# Mutational analysis of a nanobody against an Ahrensia Zn-dependent protease

The site on this Zn-dependent protease from Ahrensia posed a mixed chemical problem. Its largely helical surface placed acidic side chains among hydrophobic ones, so a binder had to cover nonpolar patches without stranding carboxylates away from water or polar partners.

Target sequence: MAIEDTTKDWADRFAPDITTLEGIAHLAYAALPQEFRTLTANVPIHISEFPSEDITDDLGLESPFDILGLFEGEGASGKWTPGKKSSGNKLTLFRRAILDYWCENDETLHDIITHIIINELGMHYGLSEIQIADIENALD

Starting nanobody (VHH): DVQLQESGGGLVQAGGSLRLSCAASGSLSSFHSVGWWRQAPGKEREFVARIFRIGNRHLADSVKGRFTISIDSAENTLALQMNRLKPEDTAVYYCFAVGSEEYWGQGTQVTVSS

Co-folded model of the target and the binder:
């Protein structure tokens, strides 16, 4: 029966793990416009379950589910300064918040992760909010 | 077509709190981002806080740990909770929303006395 077959397929699935989201993030970044990728090159993308309590407190968040990704670093200001080495730029995606958003919204994990990457990297690499919105709209 | 209307500004002593609200004529959840900017006399507007449609929040370094941004979906309002206010926070605060265009409110004055 069609209902039984569909239920059986889902009953054997696990929620996407960190490794799965890392793969999706890699594919999502590679699919972005070349100009954007050139601008944001060398930013490692990591996946964690939740932000630390220090981050949640510093950002004034009521819940660790209030943030899906966080850019840390100097972004576009990355002009080298003698005697001080930046720890580098990084983007961390938060698995639990992403999955929570995914459960509540009619979007794919690919699209959700794509939007996080564009928003976080675009903002810290000097794109205006209109430019960020234009990139998102061009993807569909 | 979209109208944004701020409220909640006023005079407060340093260390005090204020809560700003922004009502919108359209659904706030439909924008790519919504948030707050501020402008002190003689200065350019500066970013305060925003929420992207996907729920991700950002606050300026100068307000992190003191300000909280949220959306009340039932009332379709954007809020900025401002705690431990400093005289440097004195400014006109503007609600903004970004979609196909940028939309701005008229602003609400926040004055923090020492």
């Amino acid at each position: 029966m069609a209902i039984e077959d569909t239920t059986k397929d889902w009953a054997d699935r696990f929620a996407p793990d960190i490794t799965t989201l890392e793969g999706i993030a890699h594919l999502a970044y590679a699919a972005l416009p070349q100009e954007f990728r050139t601008l944001t090159a060398n930013v490692p993308i990591h996946i964690s379950e939740f932000p630390s309590e220090d981050i949640t407190d510093d950002l004034g968040l009521e819940s660790p589910f209030d943030i899906l990704g966080l850019f840390e670093g100097e972004g576009a200001s990355g002009k080298w300064t003698p005697g001080k080495k930046s720890s580098g730029n990084k983007l961390t995606l938060f698995r639990r918040a992403i999955l929570d958003y995914w459960c509540e919204n009619d979007e794919t994990l690919h699209d959700i992760i794509t939007h996080i990457i564009i928003n976080e990297l675009g903002m810290h690499y000097g794109l205006s909010e209109i430019q960020i919105a234009d990139i998102e709209n061009a993807l569909d | 077509d979209v109208q944004l209307q701020e409220s909640g500004g006023g005079l407060v002593q340093a260390g005090g709190s204020l809560r700003l609200s922004c009502a919108a004529s359209g659904s706030l959840s439909s924008f790519h981002s919504v948030g707050w900017w501020r402008q002190a006399p003689g200065k350019e507007r500066e970013f305060v806080a925003r929420i992207f449609r996907i729920g991700n929040r950002h606050l300026a370094d100068s307000v992190k740990g003191r300000f909280t941004i949220s959306i009340d979906s039932a009332e379709n309002t954007l809020a900025l909770q401002m705690n431990r206010l400093k005289p440097e926070d004195t400014a006109v605060y503007y609600c903004f929303a970004v979609g196909s265009e940028e939309y701005w409110g008229q602003g609400t004055q926040v004055t923090v006395s020492s």

All structures and binding changes were computational predictions, with none measured experimentally. Numbering runs sequentially along each chain rather than by an antibody scheme, and residues belong to the nanobody unless assigned to the target. Each mutant was compared with its parent, the best design up to that point.

## 1. S100R

S100R was predicted to be neutral and was not kept. In CDR3, serine grazed target I130, while arginine grazed target I130 and N137. Neither engaged the surface closely, which may explain the lack of effect.

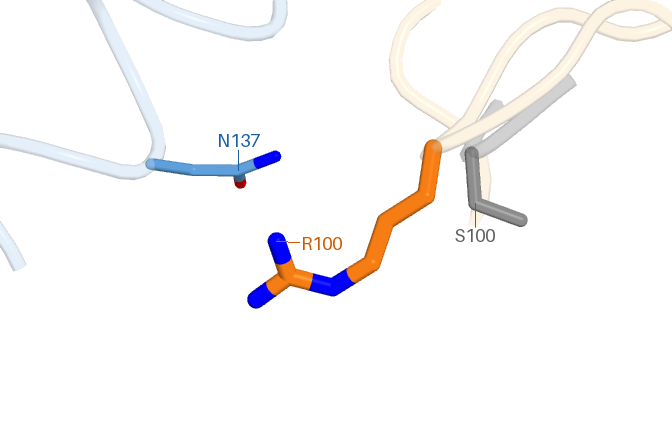
S100R near target N137, with the old side chain gray, the new one orange and the target blue. Here and below, any dashes link polar atoms that lie close in one sampled model; the text counts only contacts that most of the models share.

## 2. R57T

R57T was predicted to diminish binding greatly, so the parent was retained. R57 in CDR2 had rested against target L61 and D66, forming a salt bridge with the latter. The mutant could not be placed reliably. A short, β-branched side chain may have suited this part of the loop poorly.

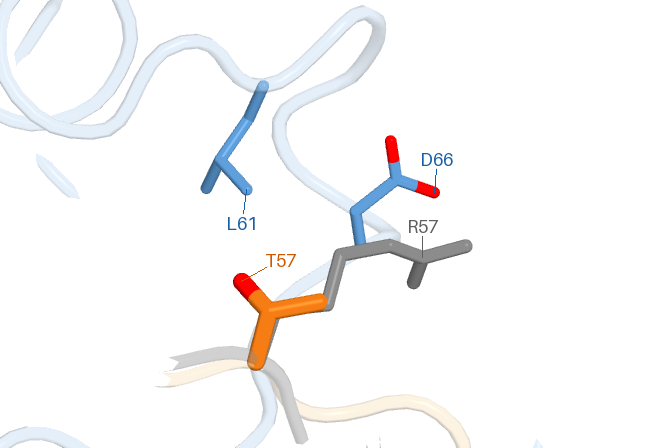
R57T laid onto the parent's pose, beside target L61 and D66.

## 3. H32N and G99D

Together, H32N and G99D were predicted to be highly beneficial, and this mutant became the parent. In CDR1, asparagine preserved histidine's hydrogen bonds to target E136 and N137 and its packing on target A133, but no longer packed against E136. Position 99 in CDR3 only skimmed target I130 and A133, before and after. F52, N56 and R57 each lost some packing. These contacts did not explain the gain, and neither mutation could be credited alone.

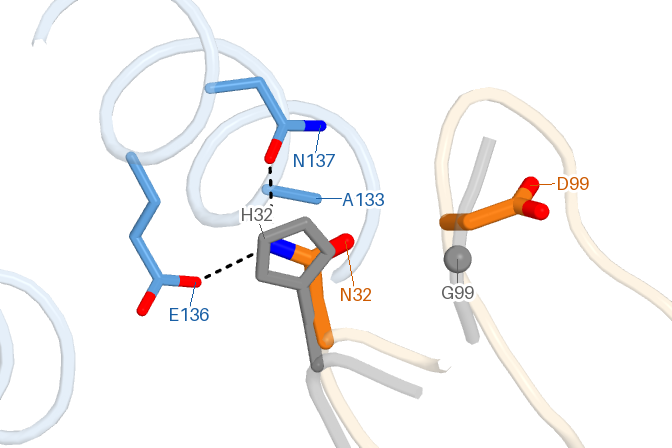
H32N and G99D with target A133, E136 and N137.

## 4. S33I

The S33I mutant was predicted to bind better and was carried forward. This CDR1 position exchanged a hydrogen bond to target E129 for packing against the same residue, whose methylene groups offer nonpolar surface. F52 also gained packing on target M123, and N56 on target I67 and L68, suggesting that isoleucine helped seat the neighbouring CDR2.

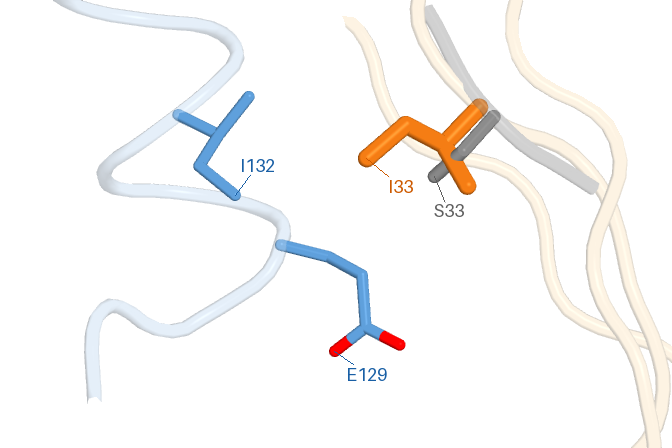
S33I beside target E129 and I132.

## 5. D99I

D99I was predicted to be deleterious, and aspartate stayed. D99 had lain at the fringe of target I130, A133 and N137, and isoleucine brushed only A133 and N137. Such faint contacts offered little explanation, although aspartate may have better suited the shape or solvation of CDR3.

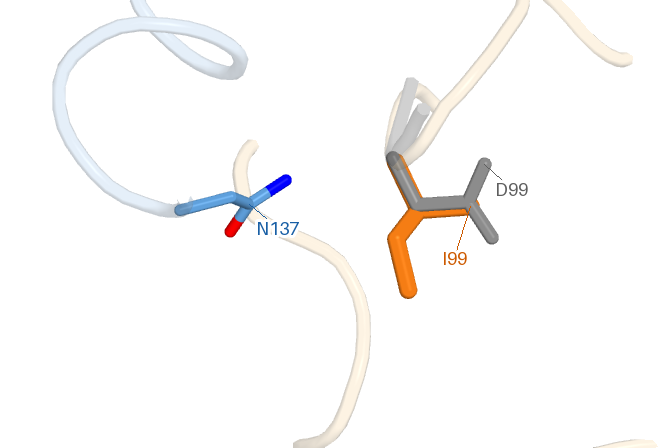
D99I near target N137.

## 6. N32E and R53L

Combining N32E with R53L was predicted to diminish binding sharply, and both were discarded. In the parent, N32 hydrogen-bonded to target E136 and N137, while R53 in CDR2 formed a salt bridge with target E107 and a hydrogen bond with target H115.

The mutant docked differently. E32 lay against target L59 and L70, hydrogen-bonded to target H124 and approached the like charge of target E120, while L53 met target E120 and M123. Adding an acid and removing a base may have disfavoured the original orientation on this acidic surface.

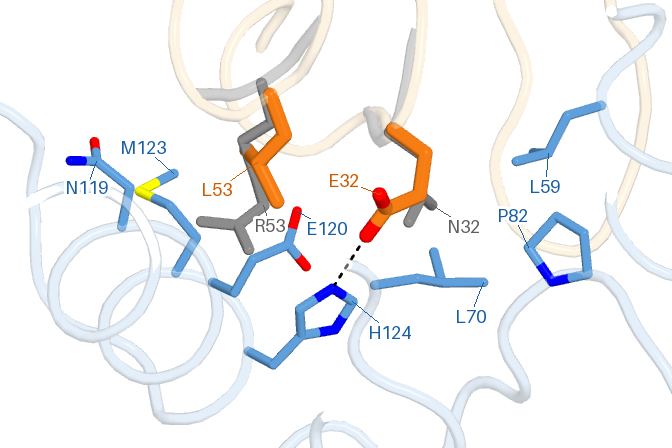
N32E and R53L with the parent laid onto the mutant's pose, among target residues including L59, L70, E120, M123 and H124.

## 7. I54V and R57K

The pair I54V and R57K was predicted to leave binding about the same, so the parent stood. In CDR2, valine kept isoleucine's packing on target Y101 and H115 but lost target L68 and I116. Lysine formed a salt bridge with target D66, which R57 now scarcely reached. Elsewhere, R53 switched its salt bridge from target E107 to D140, T68 gained packing on target E62, and N56 lost packing on target L68. Gains and losses may have cancelled.

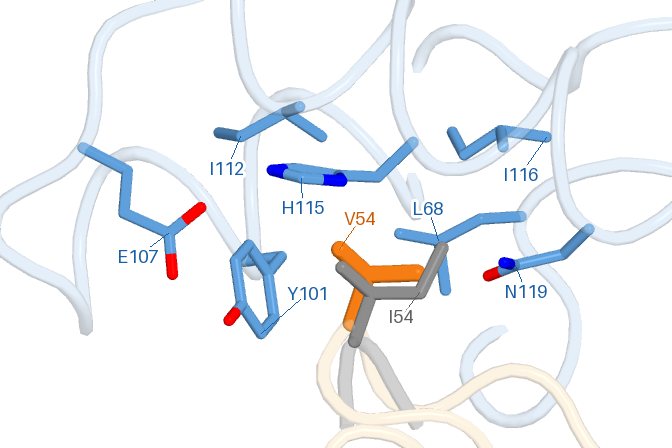
I54V among target residues including L68, Y101, H115 and I116.

## 8. R53Y

R53Y was predicted to be neutral and was not adopted. Arginine's salt bridge to target E107 and hydrogen bond to target H115 gave way to hydrogen bonds and packing with both. A large polar aromatic residue apparently compensated for the lost charge.

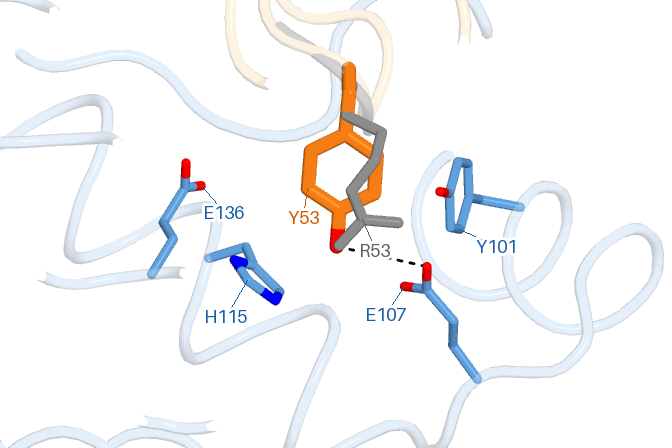
R53Y with target Y101, E107, H115 and E136.

## 9. F52Y and N56Y

The mutant carrying F52Y and N56Y was predicted to bind far worse and was dropped. In CDR2, F52 had covered target N119 and M123. N56 had nestled against target I67 and L68, hydrogen-bonding to target E120 and the backbone of target L68 and G69. No dependable binding mode emerged. Added bulk may have disrupted this network, but the two effects were not separated.

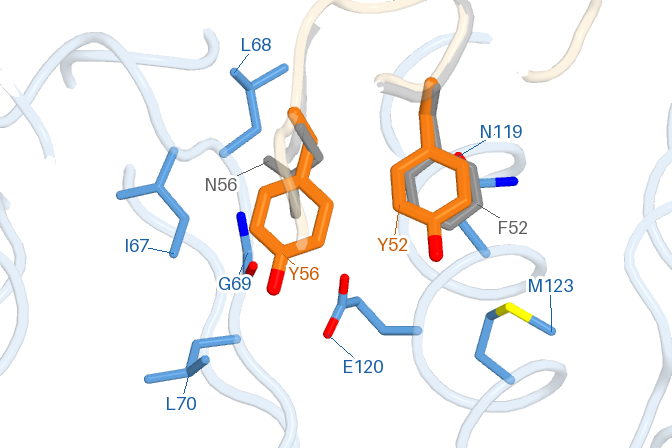
F52Y and N56Y laid onto the parent's pose, near target residues including L68, G69, N119, E120 and M123.

## 10. N56F

N56F was predicted to be strongly deleterious, leaving the parent in place. The nanobody adopted another orientation, with F56 against target H26 and L27. A phenyl ring cannot reproduce asparagine's hydrogen bonds to the target backbone and E120, which probably disfavoured the original pose.

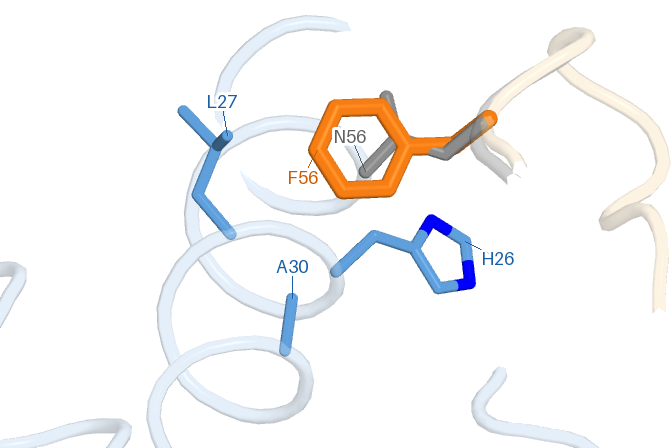
N56F with the parent laid onto the mutant's pose, near target H26, L27 and A30.

## 11. I33H and I54W

I33H with I54W was predicted to diminish binding severely, and neither was kept. I33 had packed against target E129, and I54 against target L68, Y101, H115 and I116. The mutant's placement was uncertain. Either ring might have fitted poorly where an aliphatic side chain had sat.

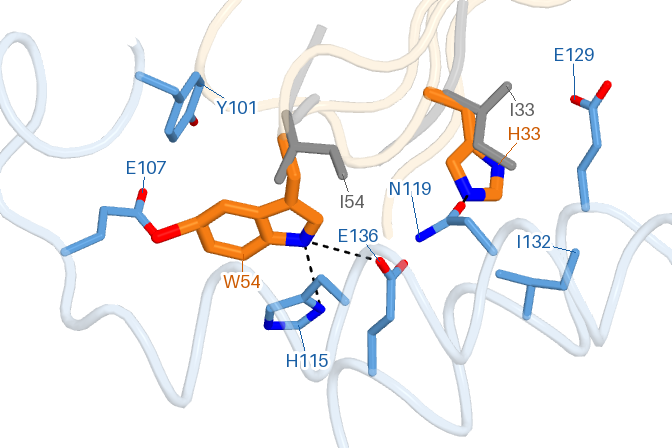
I33H and I54W with target residues including Y101, H115, E129 and I132.

## 12. I33Y and N56H

With I33Y and N56H, the nanobody was predicted to bind much worse, so the parent remained. No trustworthy pose showed what replaced the packing of I33 on target E129 or the hydrogen bonds of N56. Histidine can form hydrogen bonds, but its geometry differs from an amide's, and tyrosine may also have crowded position 33.

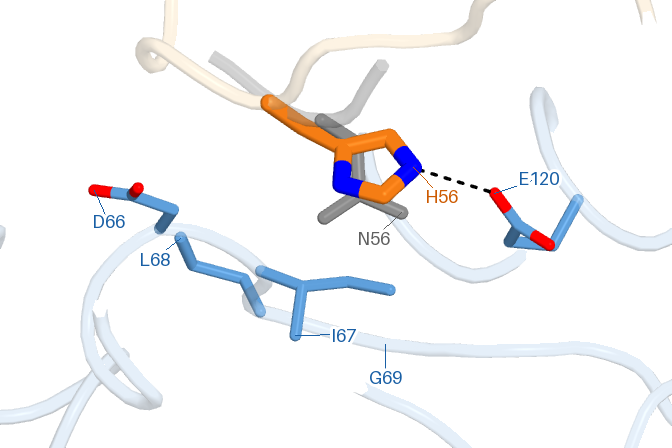
N56H beside target D66, I67, L68, G69 and E120.

## 13. N56V

N56V was predicted to be highly deleterious and was rejected. Valine packed against target E120 but made none of asparagine's hydrogen bonds to target L68, G69 and E120. Because a small nonpolar residue fared poorly, as phenylalanine had, lost hydrogen bonding seemed a likelier cause than bulk alone.

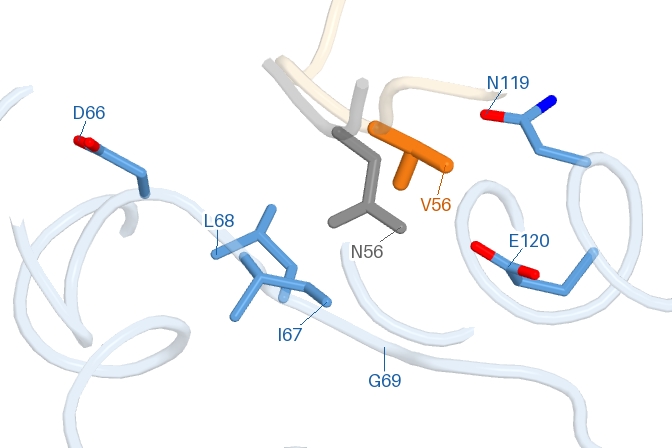
N56V with target residues including L68, G69, N119 and E120.

## 14. R57M and S100R

R57M and S100R were jointly predicted to boost binding, giving a new parent. Position 57 traded a glancing contact with target D66 for one with target L61, while position 100 stayed at the edge of target I130 and N137. N56 lost packing on target I67, as did framework K64 on target L59. The contacts did not account for the improvement. The earlier neutrality of S100R pointed tentatively to methionine, but that comparison had used a different parent.

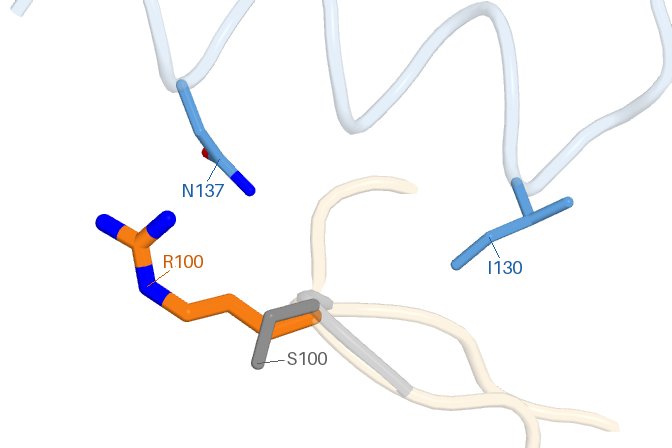
S100R near target I130 and N137.

## 15. N32D

N32D was predicted to diminish binding greatly, and asparagine was retained. Aspartate still packed against target A133 and hydrogen-bonded to target N137, but the hydrogen bond to target E136 became a close approach of like charges. Since the two side chains are nearly identical in shape, charge and the missing hydrogen-bond donor were the likely causes.

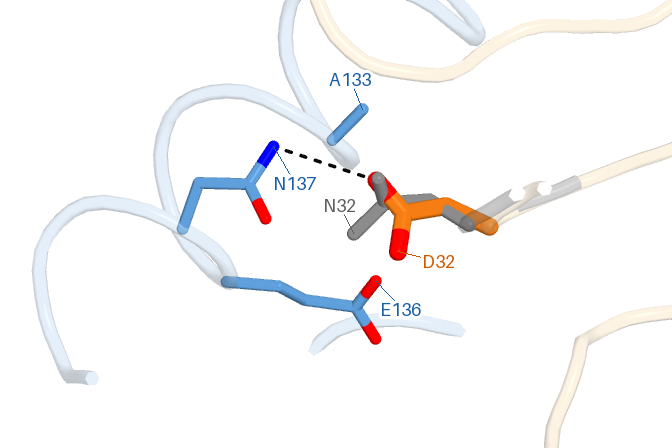
N32D beside target A133, E136 and N137.

## 16. I54T and R100E

The combination of I54T and R100E was predicted to be strongly deleterious and was set aside. I54 had packed against target Y101, H115 and I116, while R100 had brushed target I130 and N137. The pose shifted, and neither new residue held a consistent contact. Reduced hydrophobic packing, added negative charge or both may have been responsible.

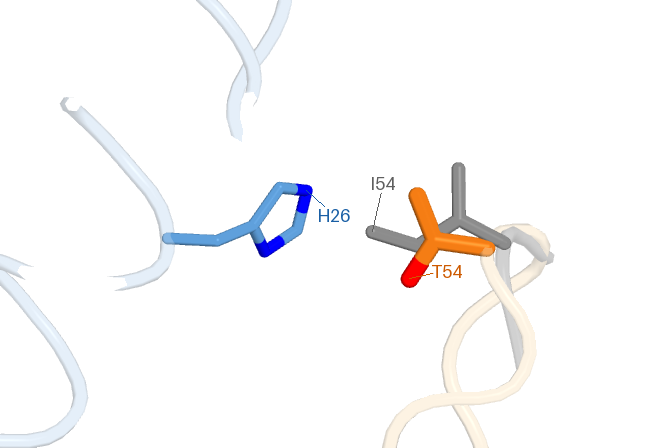
I54T with the parent laid onto the mutant's pose, shown with target H26.

## Final design and preferences of the site

The best design carried H32N, S33I, R57M, G99D and S100R. It was predicted to bind far better than the starting nanobody, with a confidently modelled interface.

Final sequence: DVQLQESGGGLVQAGGSLRLSCAASGSLSSFNIVGWWRQAPGKEREFVARIFRIGNMHLADSVKGRFTISIDSAENTLALQMNRLKPEDTAVYYCFAVDREEYWGQGTQVTVSS

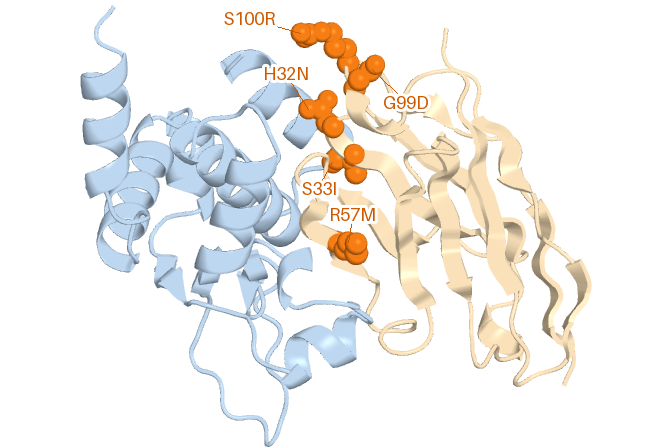
The final complex, with the target pale blue, the nanobody pale orange and side chains that differ from the start as orange spheres.

CDR1 and CDR2 carried most of the modelled interface. The predictions most clearly favoured two neutral amides: N56 for target E120 and the backbone of target L68 and G69, and N32 for target E136 and N137. They also favoured aliphatic residues at position 33, against target E129 and I132, and at position 54, against target Y101, H115 and I116, although position 54 was never varied alone. Position 53 accepted arginine or tyrosine, both of which reached target E107 and H115.

R50, F52 and H58 surrounded target M123, with R50 also pairing with target E129 and H58 hydrogen-bonding to target E120. F96, V98 and E102 covered target E129 and I130. Individual preferences at these positions remained untested. At the periphery, the predictions favoured aspartate over isoleucine at position 99, and long, flexible side chains over threonine at position 57, where a charge appeared unnecessary.

The predictions argued against an acid at position 32 and against nonpolar replacements for N56. Larger rings at positions 33 and 54 also looked unfavourable, though that evidence came only from double mutants.